# Minibinder variants against immunity protein 10

The target is immunity protein 10 of a polymorphic toxin system from Enterobacterales.

Target sequence: MISTKKIDAICVNCSDEDDVLTLAVGDDNSDPKNFFIIGRFDEDDFSVDECIGFQNESTQYEIPSAIEYVELNDKELVVTVNDMASNEAGAKSFHAIFKTTIDKTKIKQFLHAIFKDSSTKLNIN

Starting binder sequence: QEEMRELQMKRARALFKIAFNFGEDYALIALRRIGRGLGFTEEEVEETREMLMEMLERFRRKFGQ

Folding the sequences together gives this model.
Amino acid sequence: MISTKKIDAICVNCSDEDDVLTLAVGDDNSDPKNFFIIGRFDEDDFSVDECIGFQNESTQYEIPSAIEYVELNDKELVVTVNDMASNEAGAKSFHAIFKTTIDKTKIKQFLHAIFKDSSTKLNIN
Amino acid sequence: QEEMRELQMKRARALFKIAFNFGEDYALIALRRIGRGLGFTEEEVEETREMLMEMLERFRRKFGQ
């Protein structure tokens, strides 16, 4: 397990499919070696945090309630996970360095929607 | 039993998001990688694949194909 993992973000995708929101980054569009996906669904029987999941190339499942901190700026998206999730995901913080043109307005909208009412701290610039 | 079925469903949902964002071919590769790395039985892998294919078929119908 390492403290920080860098991902060259060639793929940055925001989608809303059947009221399931996702934000995905990867180092290739169809054969990524490094990626992560953040997702949110809404369910009355779960807390907000339990409805928010993190997964990457090392995880078996989406890990619920995993994300402590998210930062967005013009150069990168940073996702920091809790200690339990970091063991499976292989790092504490994931730095997606943008290597493609991004729609920052769309990314900001998705981050705010995914983490609405959650315990996750957002620093969006 | 119920715990195992829940885990298979969680895995299938994760693979569906992989397929949606990076393609079905990569999702099937990821399914095999996860199964081999974690020692899943061939039955567990096949059940997960069936769940994934159901989700992908439903998605394809939404896009009018």

All structures here are computer models, and the effects on binding are predicted from them, not measured.

## Helix 1 and its neighbours on the target's sheet

Round 1 makes N21Y+I34Y in the starting binder, and predicted binding is reduced. Binder N21, on helix 1, rests against target A24, while I34, on helix 2, only grazes target T59. The double tyrosine variant cannot be placed reliably. A large ring may not fit where N21 meets the sheet, but either edit could be responsible.

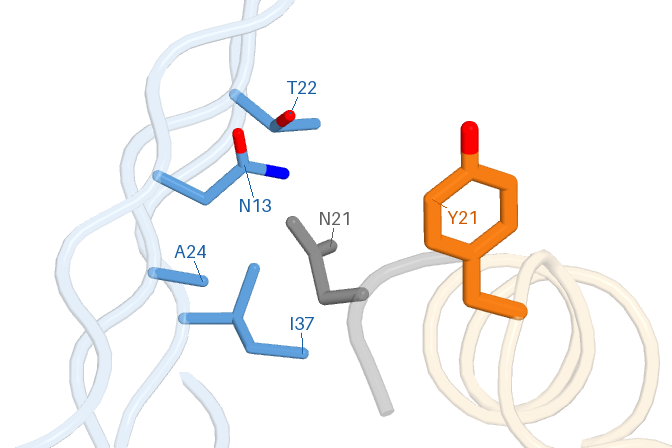
N21Y laid onto the earlier pose, with the old side chain in gray, the new one in orange and target N13, T22, A24 and I37 in blue. Only one of the repeated predictions is pictured each time, with dashes for its possible hydrogen bonds; a bond that most other predictions lack is treated as absent in the text.

In round 2, K17P+Y26F reduces predicted binding relative to the start. Binder K17 lies against target T22 and forms a salt bridge with E62, and binder Y26 hydrogen-bonds to the backbone of target P32. The variant has no dependable pose. Proline removes the charge and probably distorts helix 1, while phenylalanine lacks the tyrosine hydroxyl.

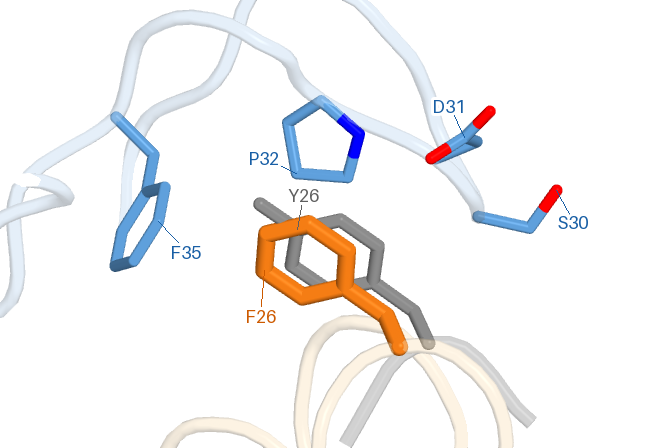
Y26F beside target S30, D31, P32 and F35.

Round 3 tries A14L alone, and predicted binding is reduced. Binder A14 sits against target Y61 and makes a backbone hydrogen bond with target Q55. With leucine the binding mode becomes uncertain. The helix likely comes too close to the target here to leave room for a larger side chain.

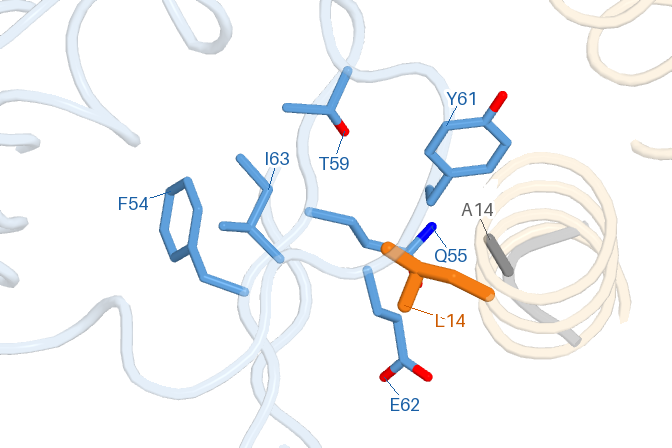
A14L laid onto the earlier pose, among target Q55, T59, Y61 and E62.

With K17A+F59A, round 4 also reduces predicted binding, so the start remains the running best. The edits remove the lysine that pairs with target E62 and a helix 3 ring that touches target E17, and no clear pose emerges. Both variants lacking K17 fare worse, which suggests that its salt bridge matters, although neither changes it alone.

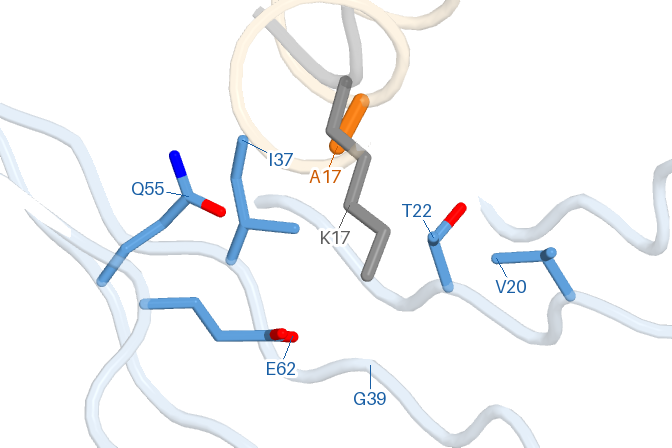
K17A with target V20, T22, I37 and E62.

## The target loops around D31 and Q60

Round 5 makes Y26A, which improves predicted binding and becomes the running best. The tyrosine lies against target D31, P32 and F35 and bonds to the P32 backbone, whereas alanine just brushes S30 and P32. Elsewhere, binder R11 gains a hydrogen bond to target Q60, binder I34 meets the same glutamine, and binder F22 reaches target A24, though binder K17 loses its packing on target T22. Removing the ring may let the helices seat better.

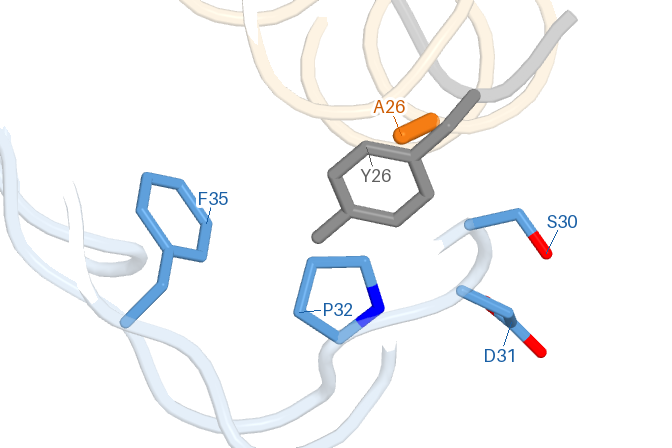
Y26A beside target S30, D31, P32 and F35.

Adding R11N+R33H in round 6 greatly reduces predicted binding. In the running best, binder R11 bonds to target Q60 and leans on Y61, while binder R33 lies along target E57 and bonds to its backbone. The variant cannot be positioned with confidence. Shortening both arginines plausibly loosens the hold on this loop from both helices.

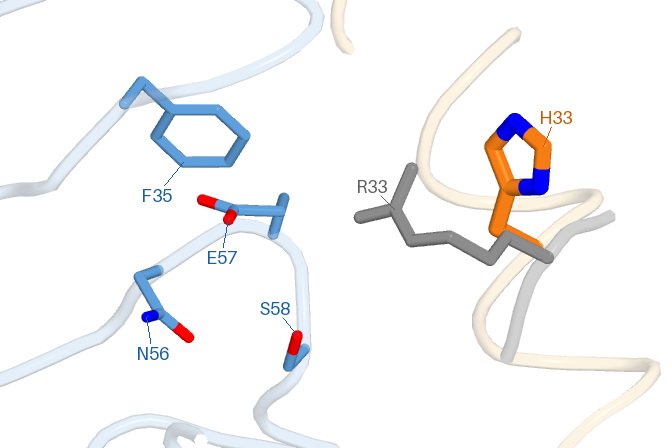
R33H near target F35, N56, E57 and S58.

Round 7 takes R11N by itself: predicted binding is reduced, though less severely. Asparagine only skims target Q60 and Y61, without the arginine's hydrogen bond, and new packing of binder K62 on target D18 does not compensate. The comparison suggests that R33H contributes to the larger loss in round 6.

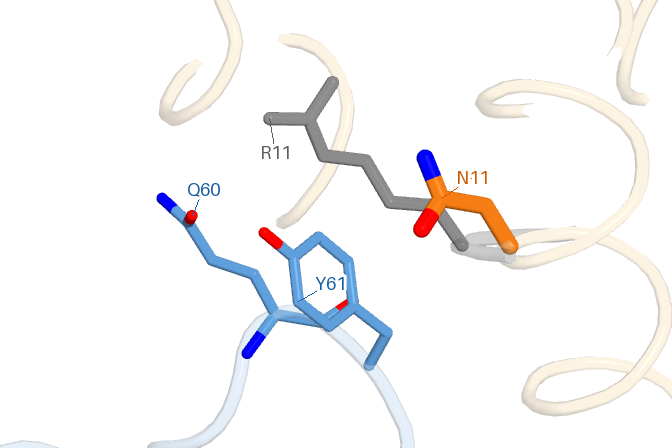
R11N facing target Q60 and Y61.

For R11H, in round 8, predicted binding is again reduced. Histidine makes a hydrogen bond to the backbone of target Q60 but gives up the arginine's packing against Y61. A hydrogen bond to this loop is apparently not sufficient in itself.

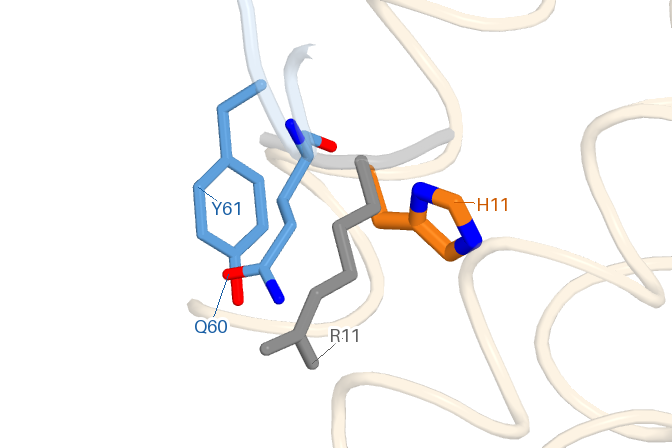
R11H facing target Q60 and Y61.

Round 9 combines I29K+F59A, and predicted binding is improved; both edits carry forward. Binder I29 hardly reaches target D31, but lysine forms a salt bridge with it, a natural match for an acidic loop. Binder position 59 has no lasting target contact in this background, as either phenylalanine or alanine. The new charge pair is the likelier explanation, though it is not tested separately.

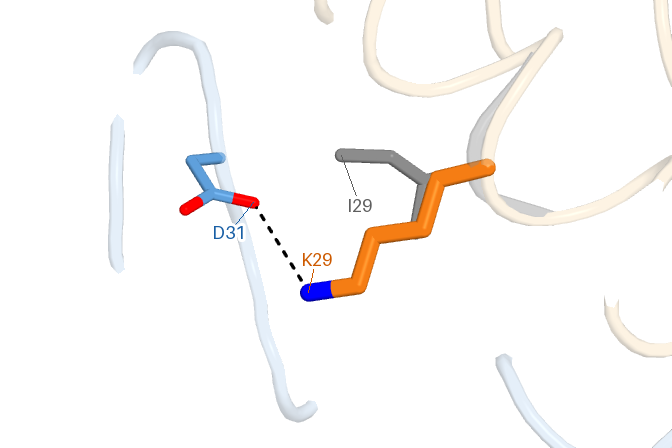
I29K next to target D31.

## Polar contacts on the sheet and at the Q60 loop

In round 10, N21E sharply reduces predicted binding. In the running best, binder N21 hydrogen-bonds to target N13 and rests on A24; with glutamate, no trustworthy pose is found. Glutamate is longer, charged and unable to donate a hydrogen bond as the amide does, so it probably suits this close approach to an acidic target poorly.

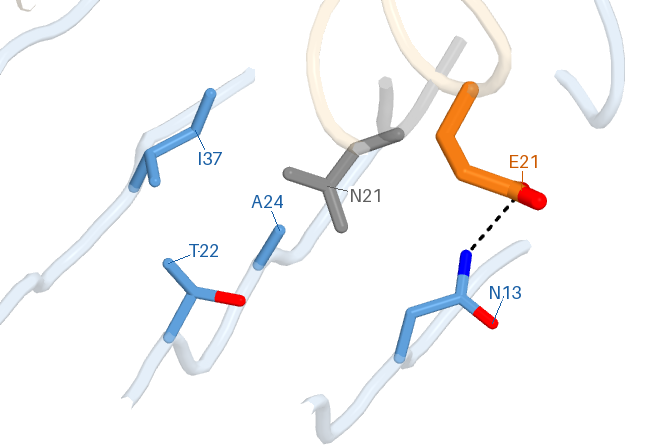
N21E among target N13, T22, A24 and I37.

Round 11 repeats R11N, now alongside K29 and A59, and predicted binding is greatly reduced. Once more the bond to target Q60 gives way to glancing contact with Q60 and Y61. Binder R33 also loses its packing against target S58. The direction matches round 7, but the size of the penalty depends on the background.

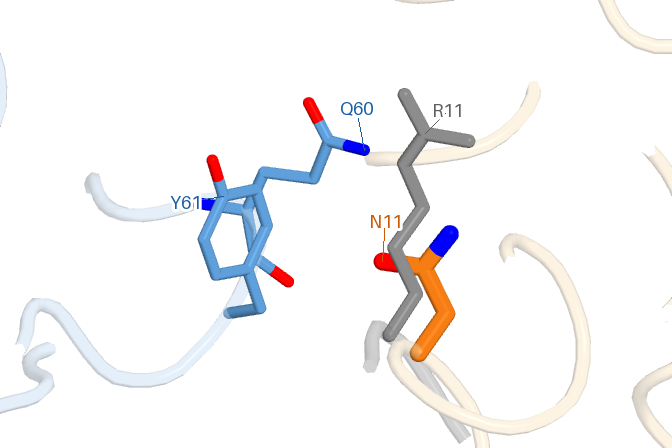
R11N beside target Q60 and Y61.

R11V, in round 12, greatly improves predicted binding and joins the running best. Like asparagine, valine loses the bond to target Q60, scarcely touches Q60 and Y61, and costs binder R33 its packing on target S58. This time, however, binder N21 gains a hydrogen bond to target T22. A compact nonpolar residue may let helix 1 settle better than arginine, asparagine or histidine does, but the local contacts do not explain so large a gain.

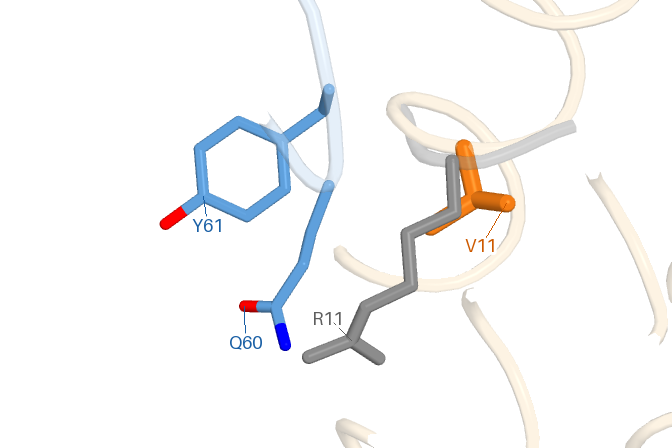
R11V beside target Q60 and Y61.

## The acidic edge at E17 and D18, and the flanks of helix 1

Round 13 introduces K10F+K62H, and predicted binding is reduced. Binder K10 lies along target Y61, and binder K62 forms a salt bridge with target D18; each replacement keeps only a marginal contact. Binder N21 also loses its bond to target T22 and trades its N13 bond for a backbone one, while binder F22 leaves target A24. Histidine, shorter and mostly neutral, is probably a poor partner for aspartate, but the two edits cannot be separated.

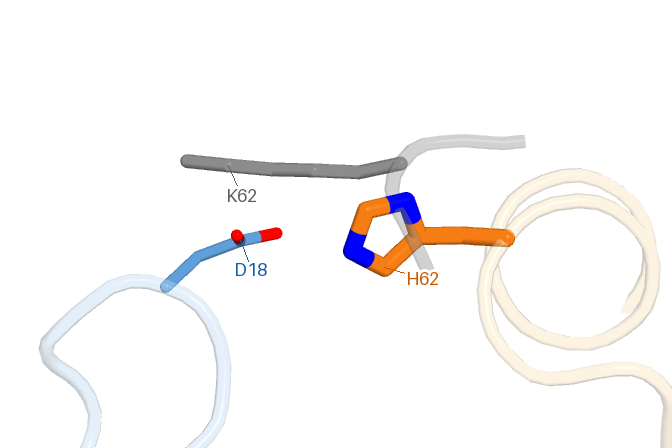
K62H next to target D18.

With R13F+F63R in round 14, predicted binding is improved, and both edits are kept. Binder R13 has no stable partner, whereas phenylalanine packs against the hydrophobic target residues V20 and F41. Binder F16 now meets V20 too. On helix 3, F63 lies against target E17 and D18, and arginine keeps the E17 packing while adding a salt bridge to it. Each edit matches the local chemistry, and either or both may account for the gain.

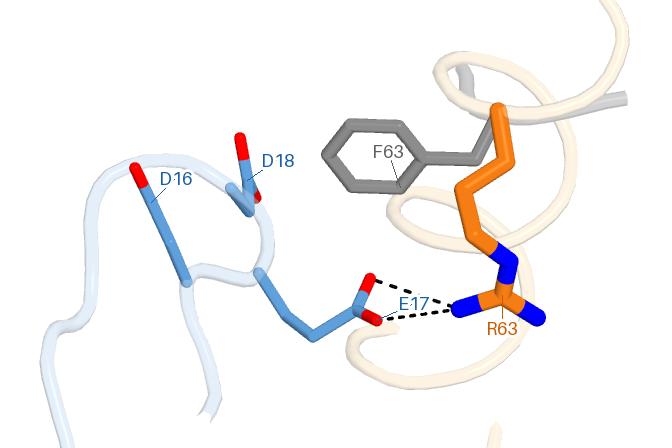
F63R near target D16, E17 and D18.

## The hydrophobic face of the sheet

Round 15 makes I18M+F22K, which strongly reduces predicted binding. Binder I18 sits on target F35 and I37, and binder F22 nestles among target C11, A24, V25, G26, P32, F35 and I37. The variant has no well-defined placement. Burying a lysine charge in this nonpolar patch is probably costly, though the methionine may contribute.

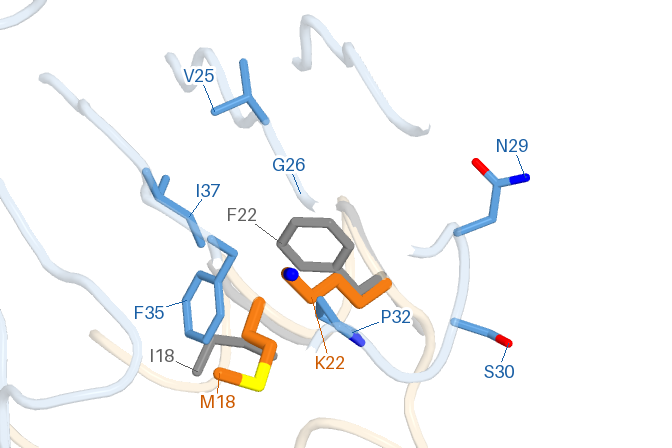
I18M+F22K laid onto the earlier pose, with target V25, G26, P32, F35 and I37.

After L7F+F22I in round 16, predicted binding is also greatly reduced. Binder L7 normally rests on target Y61, and the variant's pose is too uncertain to read new contacts from. Isoleucine keeps position 22 nonpolar, so that patch may need the size and flat shape of a ring as well. The extra bulk at position 7 could also be at fault.

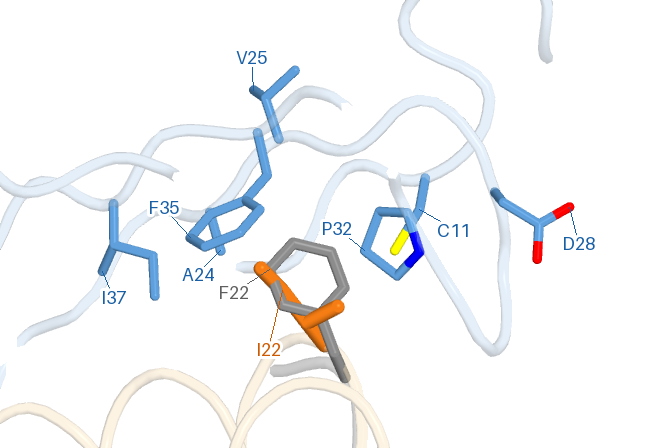
F22I among target C11, A24, V25, P32, F35 and I37.

Round 17 tries F13M+F20G and leaves predicted binding essentially unchanged, so the running best stands. Methionine keeps contact with target V20 but not F41. Glycine gives up the packing of binder F20 on target E17 and merely grazes N13 and S15, while binder F16 picks up contact with E17. That substitute contact may help offset the loss of both rings.

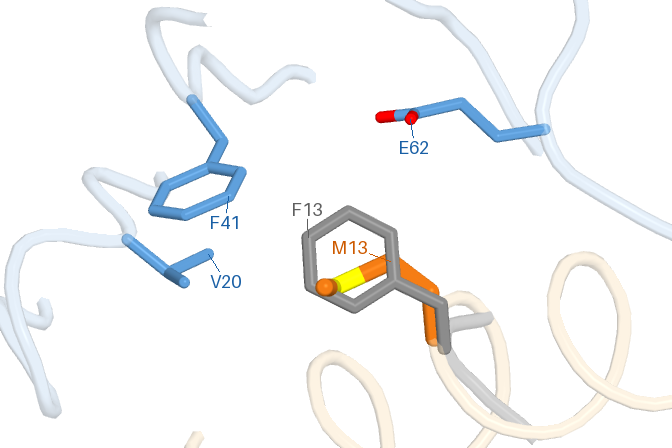
F13M near target V20, F41 and E62.

## The rim along helix 2

In round 18, K29N leaves predicted binding about the same and is not kept. The salt bridge to target D31 dwindles to a faint contact, and binder R33 loses its bond to the backbone of target T59. The bridge thus seems to add little in this background, a reason for caution in crediting it for round 9.

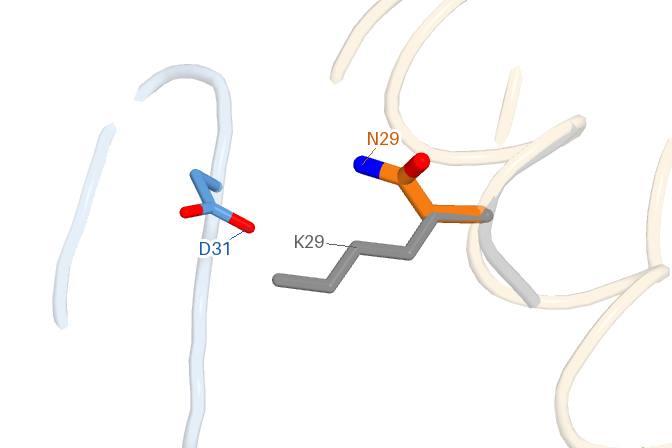
K29N next to target D31.

Round 19 makes R32A, and predicted binding is effectively unchanged. Neither arginine nor alanine holds a steady contact with the target, consistent with a position outside the interface. The running best keeps R32.

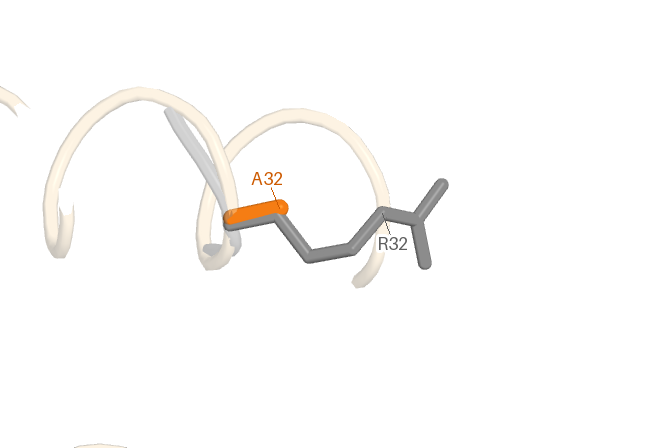
R32A, with no target residue close enough to be drawn.

## What this target wants from a binder

The best design overall comes from round 14. It carries R11V+R13F+Y26A+I29K+F59A+F63R, its interface is modelled with confidence, and its predicted binding is greatly improved over the start.

Final binder sequence: QEEMRELQMKVAFALFKIAFNFGEDAALKALRRIGRGLGFTEEEVEETREMLMEMLERARRKRGQ

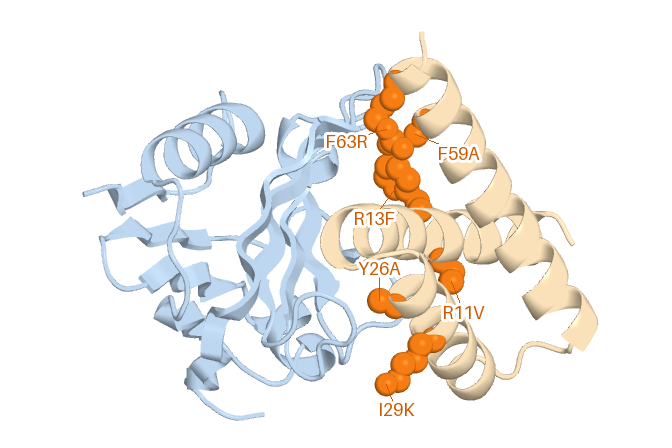
The whole final complex, with the target in pale blue, the binder in pale orange and side chains that differ from the start as orange spheres.

The predictions favor a helix 1 that lies close against the target's sheet, with binder F22 and I18 on the nonpolar patch around target F35 and I37, and a small A14 beside target Q55 and Y61. They favor a neutral amide at binder 21, bonding to target N13 and T22, and lysine at 17, paired with target E62. Valine is the best residue tried at binder 11, and a hydrophobic residue at 13 appears to suit target V20.

Around that core, the predictions favor alanine over tyrosine at binder 26, arginine at 33 for the backbone of target E57 and T59, and basic residues on helix 3, where R58 and K62 pair with target D18 and R63 with target E17. Binder positions 20, 29, 32 and 59 look more tolerant. Many of these preferences rest on paired edits, and the role of R58 on its modelled contact alone.

The changes to avoid, by these predictions, are added bulk at binder 14, a negative charge at 21, and asparagine or histidine at 11. With less certainty, they also argue against removing the lysine at 17 or the aromatic ring at 22.